User: The target is a bacterial sulfurtransferase: MASIEVGGQTIELDEEGYLIDLGSWTREIGEALAKEEDVELTDEHWNIIDFLREYYEEYQIAPAVRVLTKAVKKRLGKDKGNSKYLYSLFPYGPGKQACKYAGLPKPTGCV

The starting antibody Fv, with each chain numbered sequentially, is: VH: QVQLVQSGAEVKKPGASVKVSCKAFGYNFTTSEIHWVRQAPGQGLEWVGWINASSGETNYAQKFQGRVTMTRDTSISTAYMELSRLRSDDTAVYYCARALILFPRFSIWGQGTMVTVSS VL: DIQMTQSPSSVSASVGDRVTIACRASESVDDDLNWYQQRPGKAPQLLIYATDVLKSGVPSRFSGSGSGTDFTLTINSLQPEDFATYYCQQSESSLWTFGGGTKLEIK

In silico complex, binder last:
Amino acid sequence: MASIEVGGQTIELDEEGYLIDLGSWTREIGEALAKEEDVELTDEHWNIIDFLREYYEEYQIAPAVRVLTKAVKKRLGKDKGNSKYLYSLFPYGPGKQACKYAGLPKPTGCV
Amino acid sequence: QVQLVQSGAEVKKPGASVKVSCKAFGYNFTTSEIHWVRQAPGQGLEWVGWINASSGETNYAQKFQGRVTMTRDTSISTAYMELSRLRSDDTAVYYCARALILFPRFSIWGQGTMVTVSS
Amino acid sequence: DIQMTQSPSSVSASVGDRVTIACRASESVDDDLNWYQQRPGKAPQLLIYATDVLKSGVPSRFSGSGSGTDFTLTINSLQPEDFATYYCQQSESSLWTFGGGTKLEIK
């Protein structure tokens, strides 16, 4: 069974590194999950993560990548509203990594 | 819990300046815009402007250009609005409100700060 | 600036009534239209965003509709706690603007 130590507590992860207890998520846990994959969460990462978390709260599903890129394009500009920008932040897969660090379920479908 | 807490009521004379603070709790301050909205007694809501909490970029309603300055201190998760050369029709409750940069709606409001401008 | 016009400026209704409030934008705001409720003495609160999406915790008797320039807030089966002022607001442009508000009074 996978786990990670955060703030002196053992946090259980599934075999792909996602939180098992989604309700236990904290920003510190998100940062630790990213660090396990050599990603330091910057303000640019947190823009994406916070969007995903607020979106999930309202819709009970993570947004499709197309929804995410549309939001980025509209708010941060066309040079960032694309998969190249997202892969620069999340090199192993923006949907998977961003949801993982956000403490959300693996991206599986659309509403 | 996510919330915005504003500084207390102010009483000012015409010609003075006022600086209202808005402290954020429970989320990453730098992923948001802090907007300022005022409401004169018995009147509707009036948008004053916004600041990007990360970059410090601002945008002000034309009515306030030259009189308003919005700033922030990311180390204490606090946004500020300063309004100068006050006049009696600046008497209002001033609200701060948060929108996530990628999710633009006022999801969280501060409690409001009454600013009274009187001789 | 995009001008937002609300009508009516006030409405009186009884508990159980259906109330509609209109909001018109001077140019298209797509679906970037939000509604806020402000109870007396309180800060405004988000009610509906993206034209028709209820904020978490908002009762289902509230609904929004419209597109482009013409939008409507509807309250079905009005309750005493719905006594408040309602504002539409566009977030399409970089300069956000509010409608003038609609005061809902319970008979």

Expert: All structures and binding effects here are computed estimates, untested by experiment.

User: With H: and L: marking the binder's heavy and light chains, and target residues unprefixed, what does H:E33Y/H:I101E do?

Expert: It is predicted to bind far worse. At the start, H:Glu33 forms a salt bridge with Arg75, and the H:Ile101 backbone hydrogen-bonds to the same residue. The variant has no reliable pose, so its contacts are unknown. Removing Arg75's charge partner may hurt, but the edits cannot be separated.

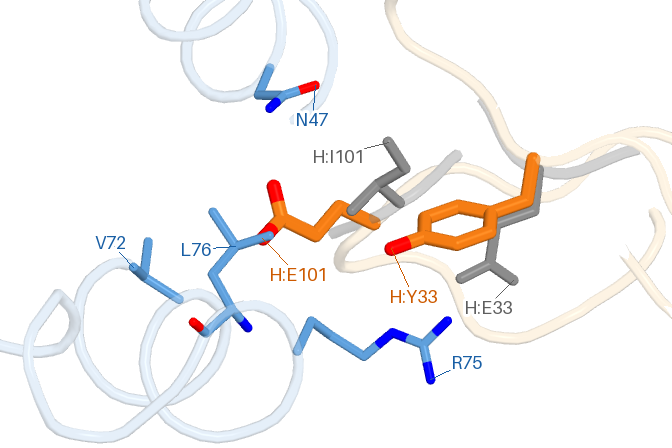
H:E33Y/H:I101E is overlaid on the earlier pose, with old side chains gray, new ones orange, and target Asn47, Val72, Arg75 and Leu76 blue. Dashes in these pictures mark polar contacts in a single prediction; the text follows the consensus of the predictions, so the two can differ.

User: What about H:T31S/L:S56R?

Expert: Predicted affinity increases, and this becomes the baseline. The smaller H:Ser31 keeps threonine's contacts with Asp50 and trades packing against Trp46 for a hydrogen bond to its backbone. L:Arg56 keeps the backbone hydrogen bond to Glu58, loses the packing there, and bonds to the Glu57 backbone. Either new bond could help.

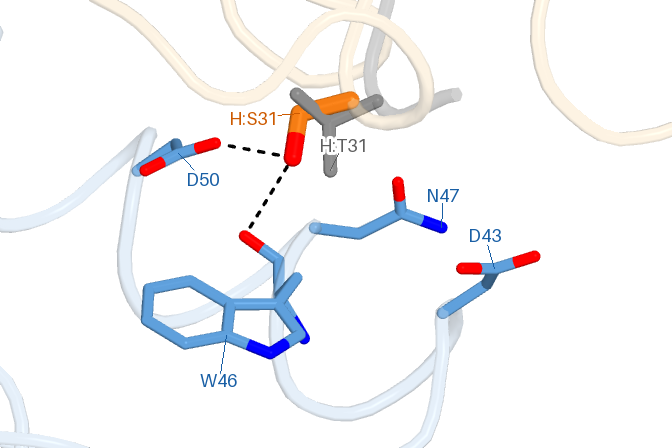
H:T31S is shown with Asp43, Trp46, Asn47 and Asp50.

User: And H:N28R/H:T30R?

Expert: It ranks better and is carried forward. In CDR-H1, H:Thr30's hydrogen bond to Asp43 becomes a salt bridge. H:Arg28 also pairs with Asp43 and still lies against Arg27 and Trp46, though asparagine's hydrogen bond to Arg27 goes. Elsewhere, H:Ile101 gains contact with Asn47 and H:Ser31 loses its Trp46 bond. Positive charge appears to suit this acidic spot.

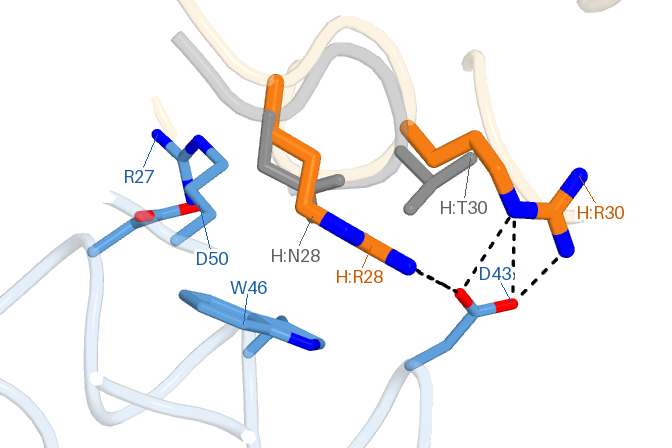
H:N28R/H:T30R appears with Arg27, Asp43, Trp46 and Asp50.

User: How does H:S31T/H:R105K fare?

Expert: Predicted affinity is much lower. H:Thr31 recovers its original packing against Trp46. In CDR-H3, H:Arg105 bridges both Glu54 and Glu58, whereas lysine reaches only Glu54. Arginine's broad charged group may serve these acids better, though this trial does not isolate it.

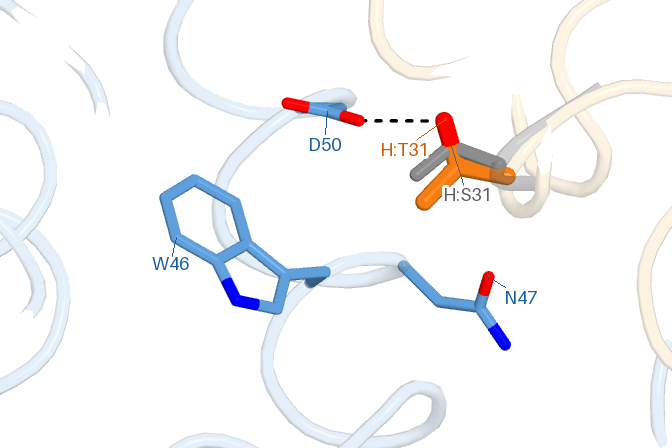
H:S31T is shown beside Trp46, Asn47 and Asp50.

User: What happens with H:I101Q/H:L102V/H:R105N?

Expert: By the model, it is far less likely to bind. H:Leu102 normally nestles among Asn47, Ile48, Phe51, Val72, Arg75 and Leu76. The variant adopts a different pose, with H:Val102 against Glu54, Glu58 and Tyr59. The backbone bond at H:101 moves from Arg75 to Glu58, and H:Asn105 bonds to Tyr59 in place of arginine's salt bridges. Losing leucine's fit in a largely hydrophobic patch plausibly contributes.

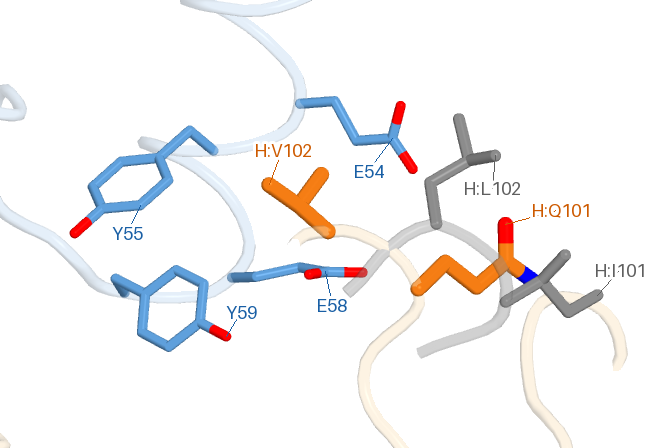
H:I101Q/H:L102V appears with Glu54, Tyr55, Glu58 and Tyr59, with the old binder overlaid on the new pose.

User: What does H:R30T/H:F103A do?

Expert: It ranks far worse. The edits remove H:Arg30's charge, which pairs with Asp43, and H:Phe103's ring, which rests on Phe51, Glu54 and Tyr55. Either loss could matter, but the model cannot place this variant with confidence.

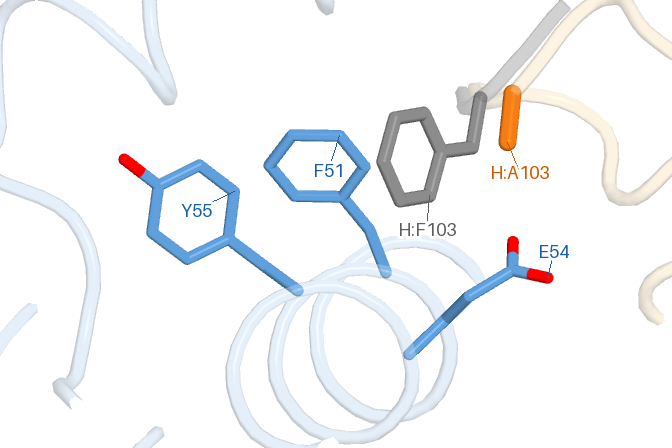
H:F103A is shown with Phe51, Glu54 and Tyr55.

User: And L:K55H/L:R56N/L:E92Y?

Expert: Predicted affinity decreases sharply. L:His55 gains a hydrogen bond to Glu58, which lysine only grazes. L:Asn56 keeps the backbone bond to Glu58 but loses the bond to Glu57, and L:92 stays marginal to Lys74. These small shifts do not fully explain the drop, though removing positive charges near two glutamates may contribute.

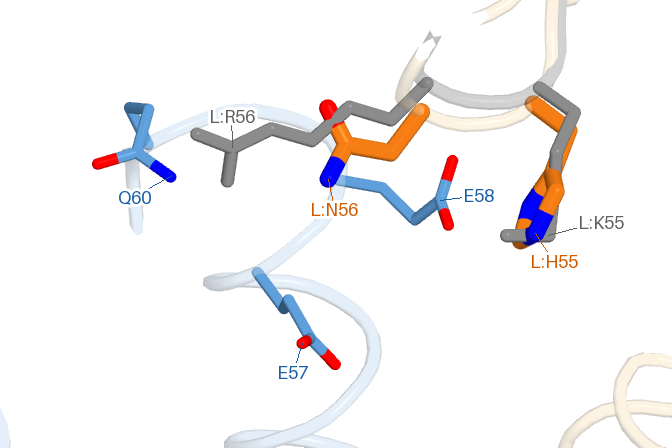
L:K55H/L:R56N appears with Glu57, Glu58 and Gln60.

User: How about H:R28K/H:L100Y/L:D30R?

Expert: This variant is predicted to bind much worse. H:Lys28 still touches Arg27 but loses Trp46 and the Asp43 salt bridge. H:Tyr100 covers Asp50 and Glu54 as leucine does, and L:30 only brushes Lys74 either way. The H:Glu33 bridge to Arg75 and L:Val53's contact with Tyr59 also vanish, suggesting a wider disturbance.

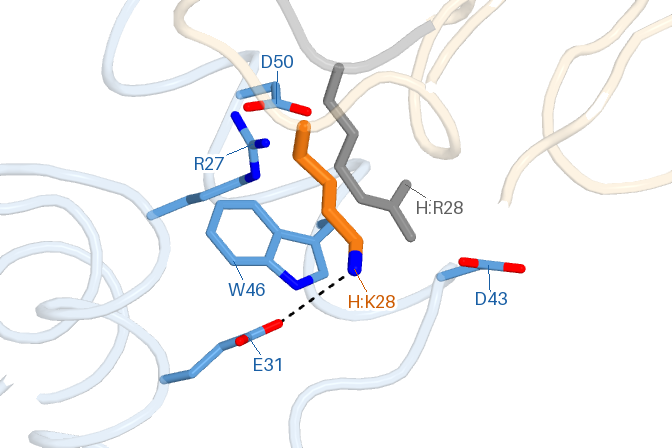
H:R28K is shown with Arg27, Glu31, Asp43, Trp46 and Asp50.

User: What comes of H:S31Y/H:I101D?

Expert: It ranks much worse, and no dependable pose emerges. In the baseline, H:Ser31 bonds to Asp50, while H:Ile101 touches Asn47 and bonds through its backbone to Arg75. Tyrosine might crowd the first site, or aspartate might be repelled by the acidic helix.

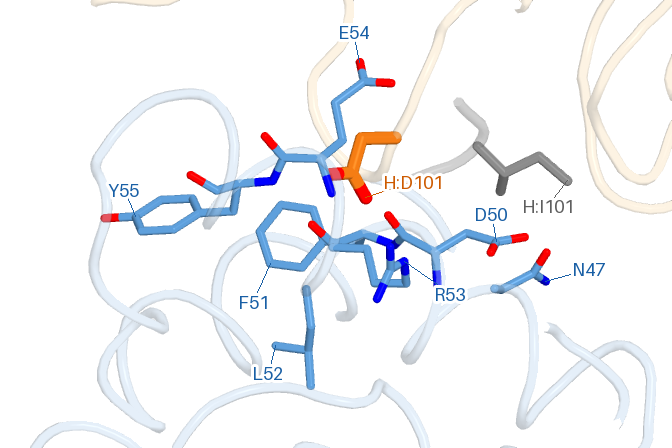
H:I101D is overlaid on the earlier pose near Asn47, Asp50, Phe51 and Glu54.

User: How does H:F103I/L:D31R fare?

Expert: It is predicted to bind worse. H:Ile103 keeps Phe51 and Glu54 but loses Tyr55, and L:Arg31 gives up aspartate's faint contacts with Lys70 and Lys74. H:Arg105's salt bridges and L:Val53's contact with Tyr59 also disappear. Those losses, or repulsion between L:Arg31 and the lysines, could be responsible.

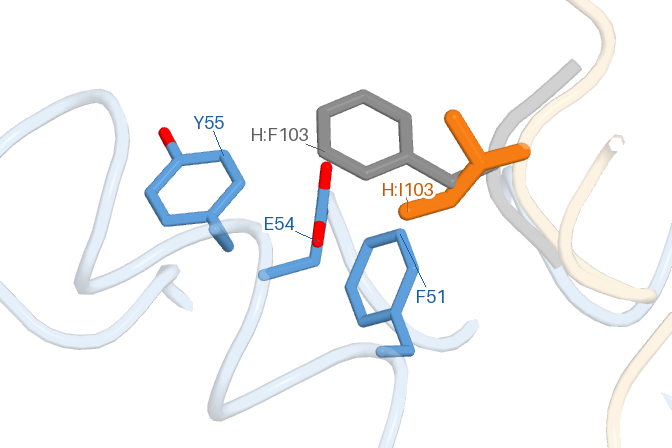
H:F103I is shown with Phe51, Glu54 and Tyr55.

User: And H:L100K/H:I101S?

Expert: Binding is far less likely, by the model, and the pose is uncertain. H:Leu100's packing against Asp50 and Glu54 might seem to invite a lysine. However, both it and H:Ile101, which lies against Asn47, are hydrophobic side chains that may be needed for packing or loop shape.

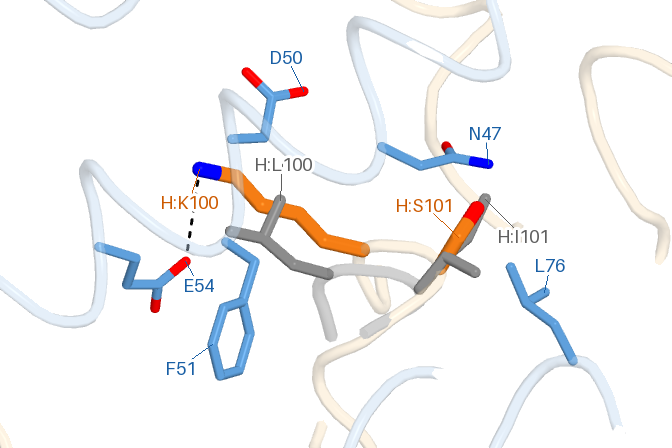
H:L100K/H:I101S appears with Asn47, Asp50, Phe51, Glu54 and Leu76.

User: What changes with H:Y27N/L:V53F?

Expert: Predicted affinity is higher, giving a new baseline, though the edited residues' contacts do not explain why. H:27 trades a glancing contact with Arg27 for one with Trp25, and L:Phe53 touches Tyr59 less than valine does. H:Arg28 moves from Arg27, Asp43 and Trp46 to Asp50 and Glu54, near the like-charged Arg53, so the benefit may be indirect.

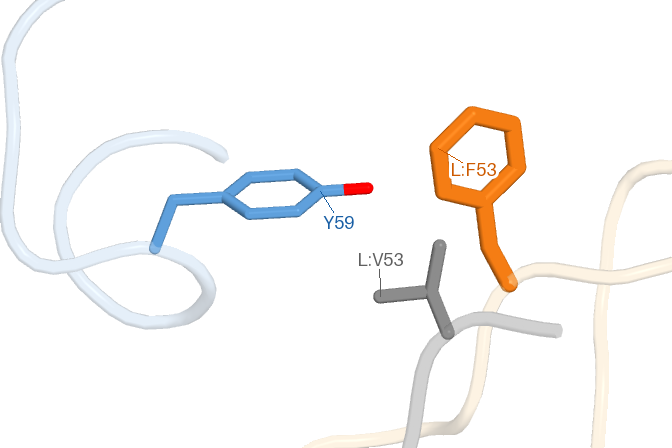
L:V53F is shown beside Tyr59.

User: What about H:F103I/H:R105K/L:Y49I?

Expert: Predicted affinity decreases greatly. H:Ile103 retains Phe51 and Glu54, while H:Lys105 pairs with Glu58 instead of Glu54. The framework residue L:Ile49 still lies against Glu58 but cannot make tyrosine's hydrogen bond to Tyr59. H:Leu102 also loses Asn47, and L:Asp31 loses a salt bridge to Lys74.

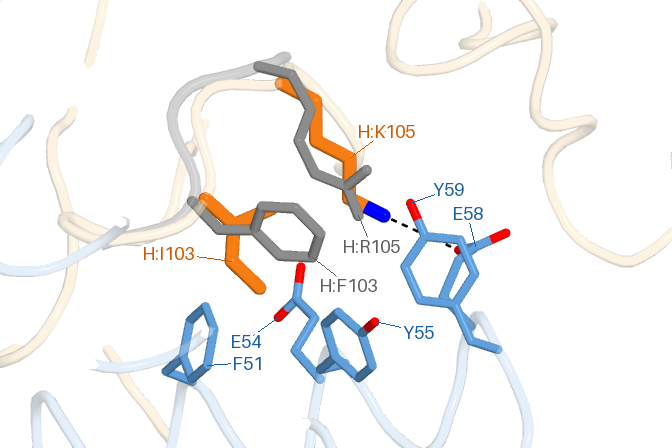
H:F103I/H:R105K appears with Phe51, Glu54, Tyr55, Glu58 and Tyr59.

User: And H:F103I/L:Y49I alone?

Expert: It ranks about the same, so the baseline stays. Both isoleucines make the same contacts as in the previous trial, which differs only by H:R105K. That pins the large drop on lysine in this background. Yet H:Arg105 loses its Glu54 bridge here too, so that bridge alone cannot explain arginine's advantage.

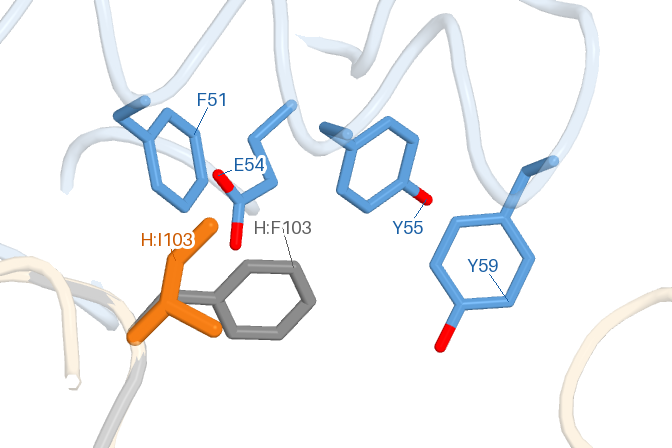
H:F103I is shown with Phe51, Glu54, Tyr55 and Tyr59.

User: How does H:F103I/H:R105K/H:S107D do?

Expert: It is predicted to bind far worse. H:Ile103 keeps its packing partners, but H:Lys105 has no stable target contact. H:Asp107 replaces serine's hydrogen bond to Glu54 with a nearby negative charge, probably adding repulsion.

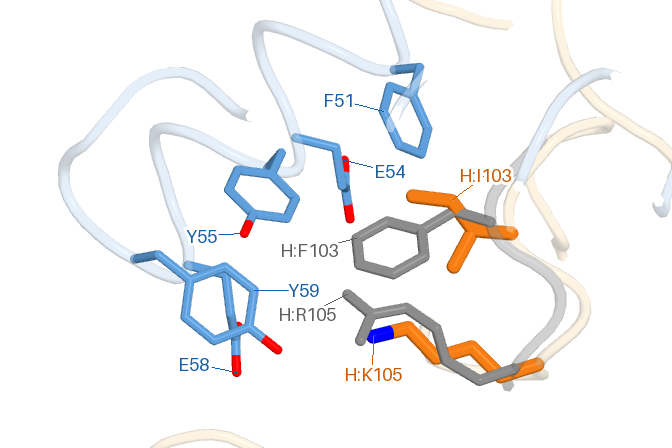
H:F103I/H:R105K is drawn with Phe51, Glu54, Tyr55, Glu58 and Tyr59.

User: What about H:F103I/L:S91V?

Expert: Predicted affinity is essentially unchanged, and neither edit is kept. H:Ile103 again meets Phe51 and Glu54, while H:Arg105 loses its Glu54 bridge. L:Val91 drops serine's slight contact with Arg75. Isoleucine seems a tolerable hydrophobic substitute at H:103.

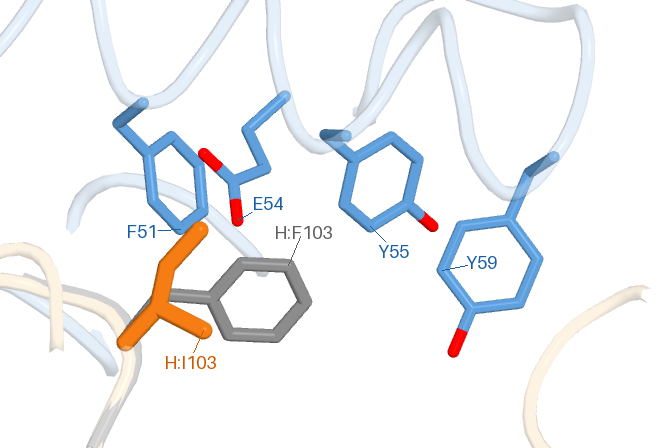
H:F103I appears beside Phe51, Glu54, Tyr55 and Tyr59.

User: And L:Y49I/L:T51A/L:S91V?

Expert: It is predicted to bind better and becomes the baseline. L:Ile49 keeps Glu58 but loses the Tyr59 hydrogen bond, and neither L:Ala51 nor L:Val91 steadily touches the target. H:Arg105 gains packing against Glu54, while L:Asp31 loses its Lys74 bridge. The contacts do not clearly explain the gain.

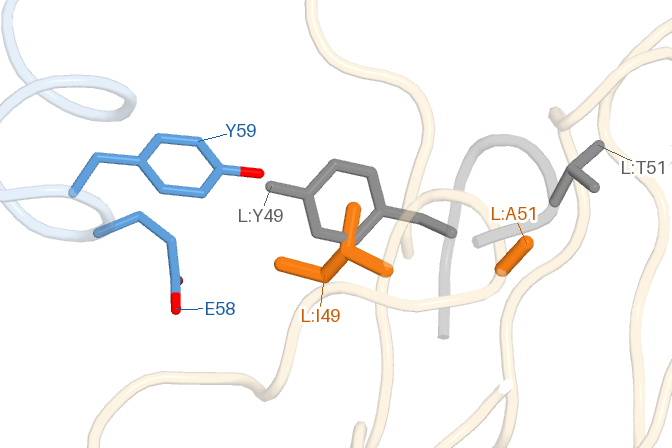
L:Y49I/L:T51A is shown with Glu58 and Tyr59.

User: Which design is best overall?

Expert: That baseline, which ranks far better than the start and has a confidently modelled interface. It carries H:Y27N/H:N28R/H:T30R/H:T31S and L:Y49I/L:T51A/L:V53F/L:S56R/L:S91V: VH: QVQLVQSGAEVKKPGASVKVSCKAFGNRFRSSEIHWVRQAPGQGLEWVGWINASSGETNYAQKFQGRVTMTRDTSISTAYMELSRLRSDDTAVYYCARALILFPRFSIWGQGTMVTVSS VL: DIQMTQSPSSVSASVGDRVTIACRASESVDDDLNWYQQRPGKAPQLLIIAADFLKRGVPSRFSGSGSGTDFTLTINSLQPEDFATYYCQQVESSLWTFGGGTKLEIK

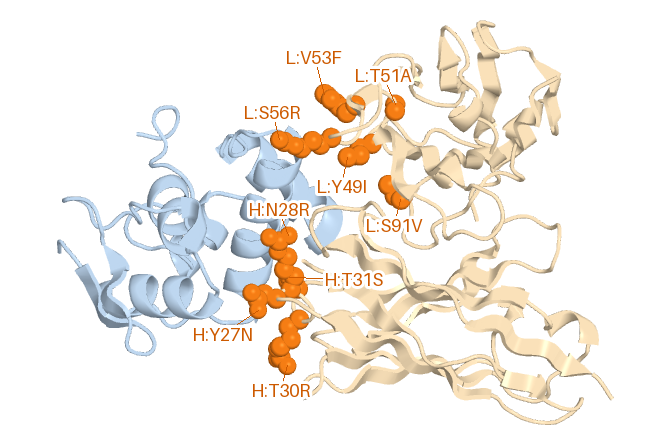
The final complex shows the target in pale blue and the binder in pale orange, with changed side chains as orange spheres.

User: What does this target want from a binder?

Expert: The predictions favor a hydrophobic CDR-H3 center flanked by complementary charges. H:Leu102 fills the patch around Ile48, Phe51, Val72 and Leu76, supported by H:Leu100, H:Ile101 and a bulky nonpolar residue at H:103.

Arginines suit the acidic stretch: H:Arg30 at Asp43, H:Arg28 at Glu54 and Glu57, H:Arg98 at Glu54, and H:Arg105 at Glu54 and Glu58, with L:Arg56 nearby. Small hydroxyl side chains at H:31 and H:107 bond to Asp50 and Glu54. Acids suit the basic stretch, with H:Glu33 facing Arg75, and L:Asp32 and L:Glu92 facing Lys74.

The predictions most clearly disfavor lysine at H:105. Combined edits also argue against polar replacements at H:101, shrinking H:102 to valine or H:103 to alanine, and placing an acid beside Glu54.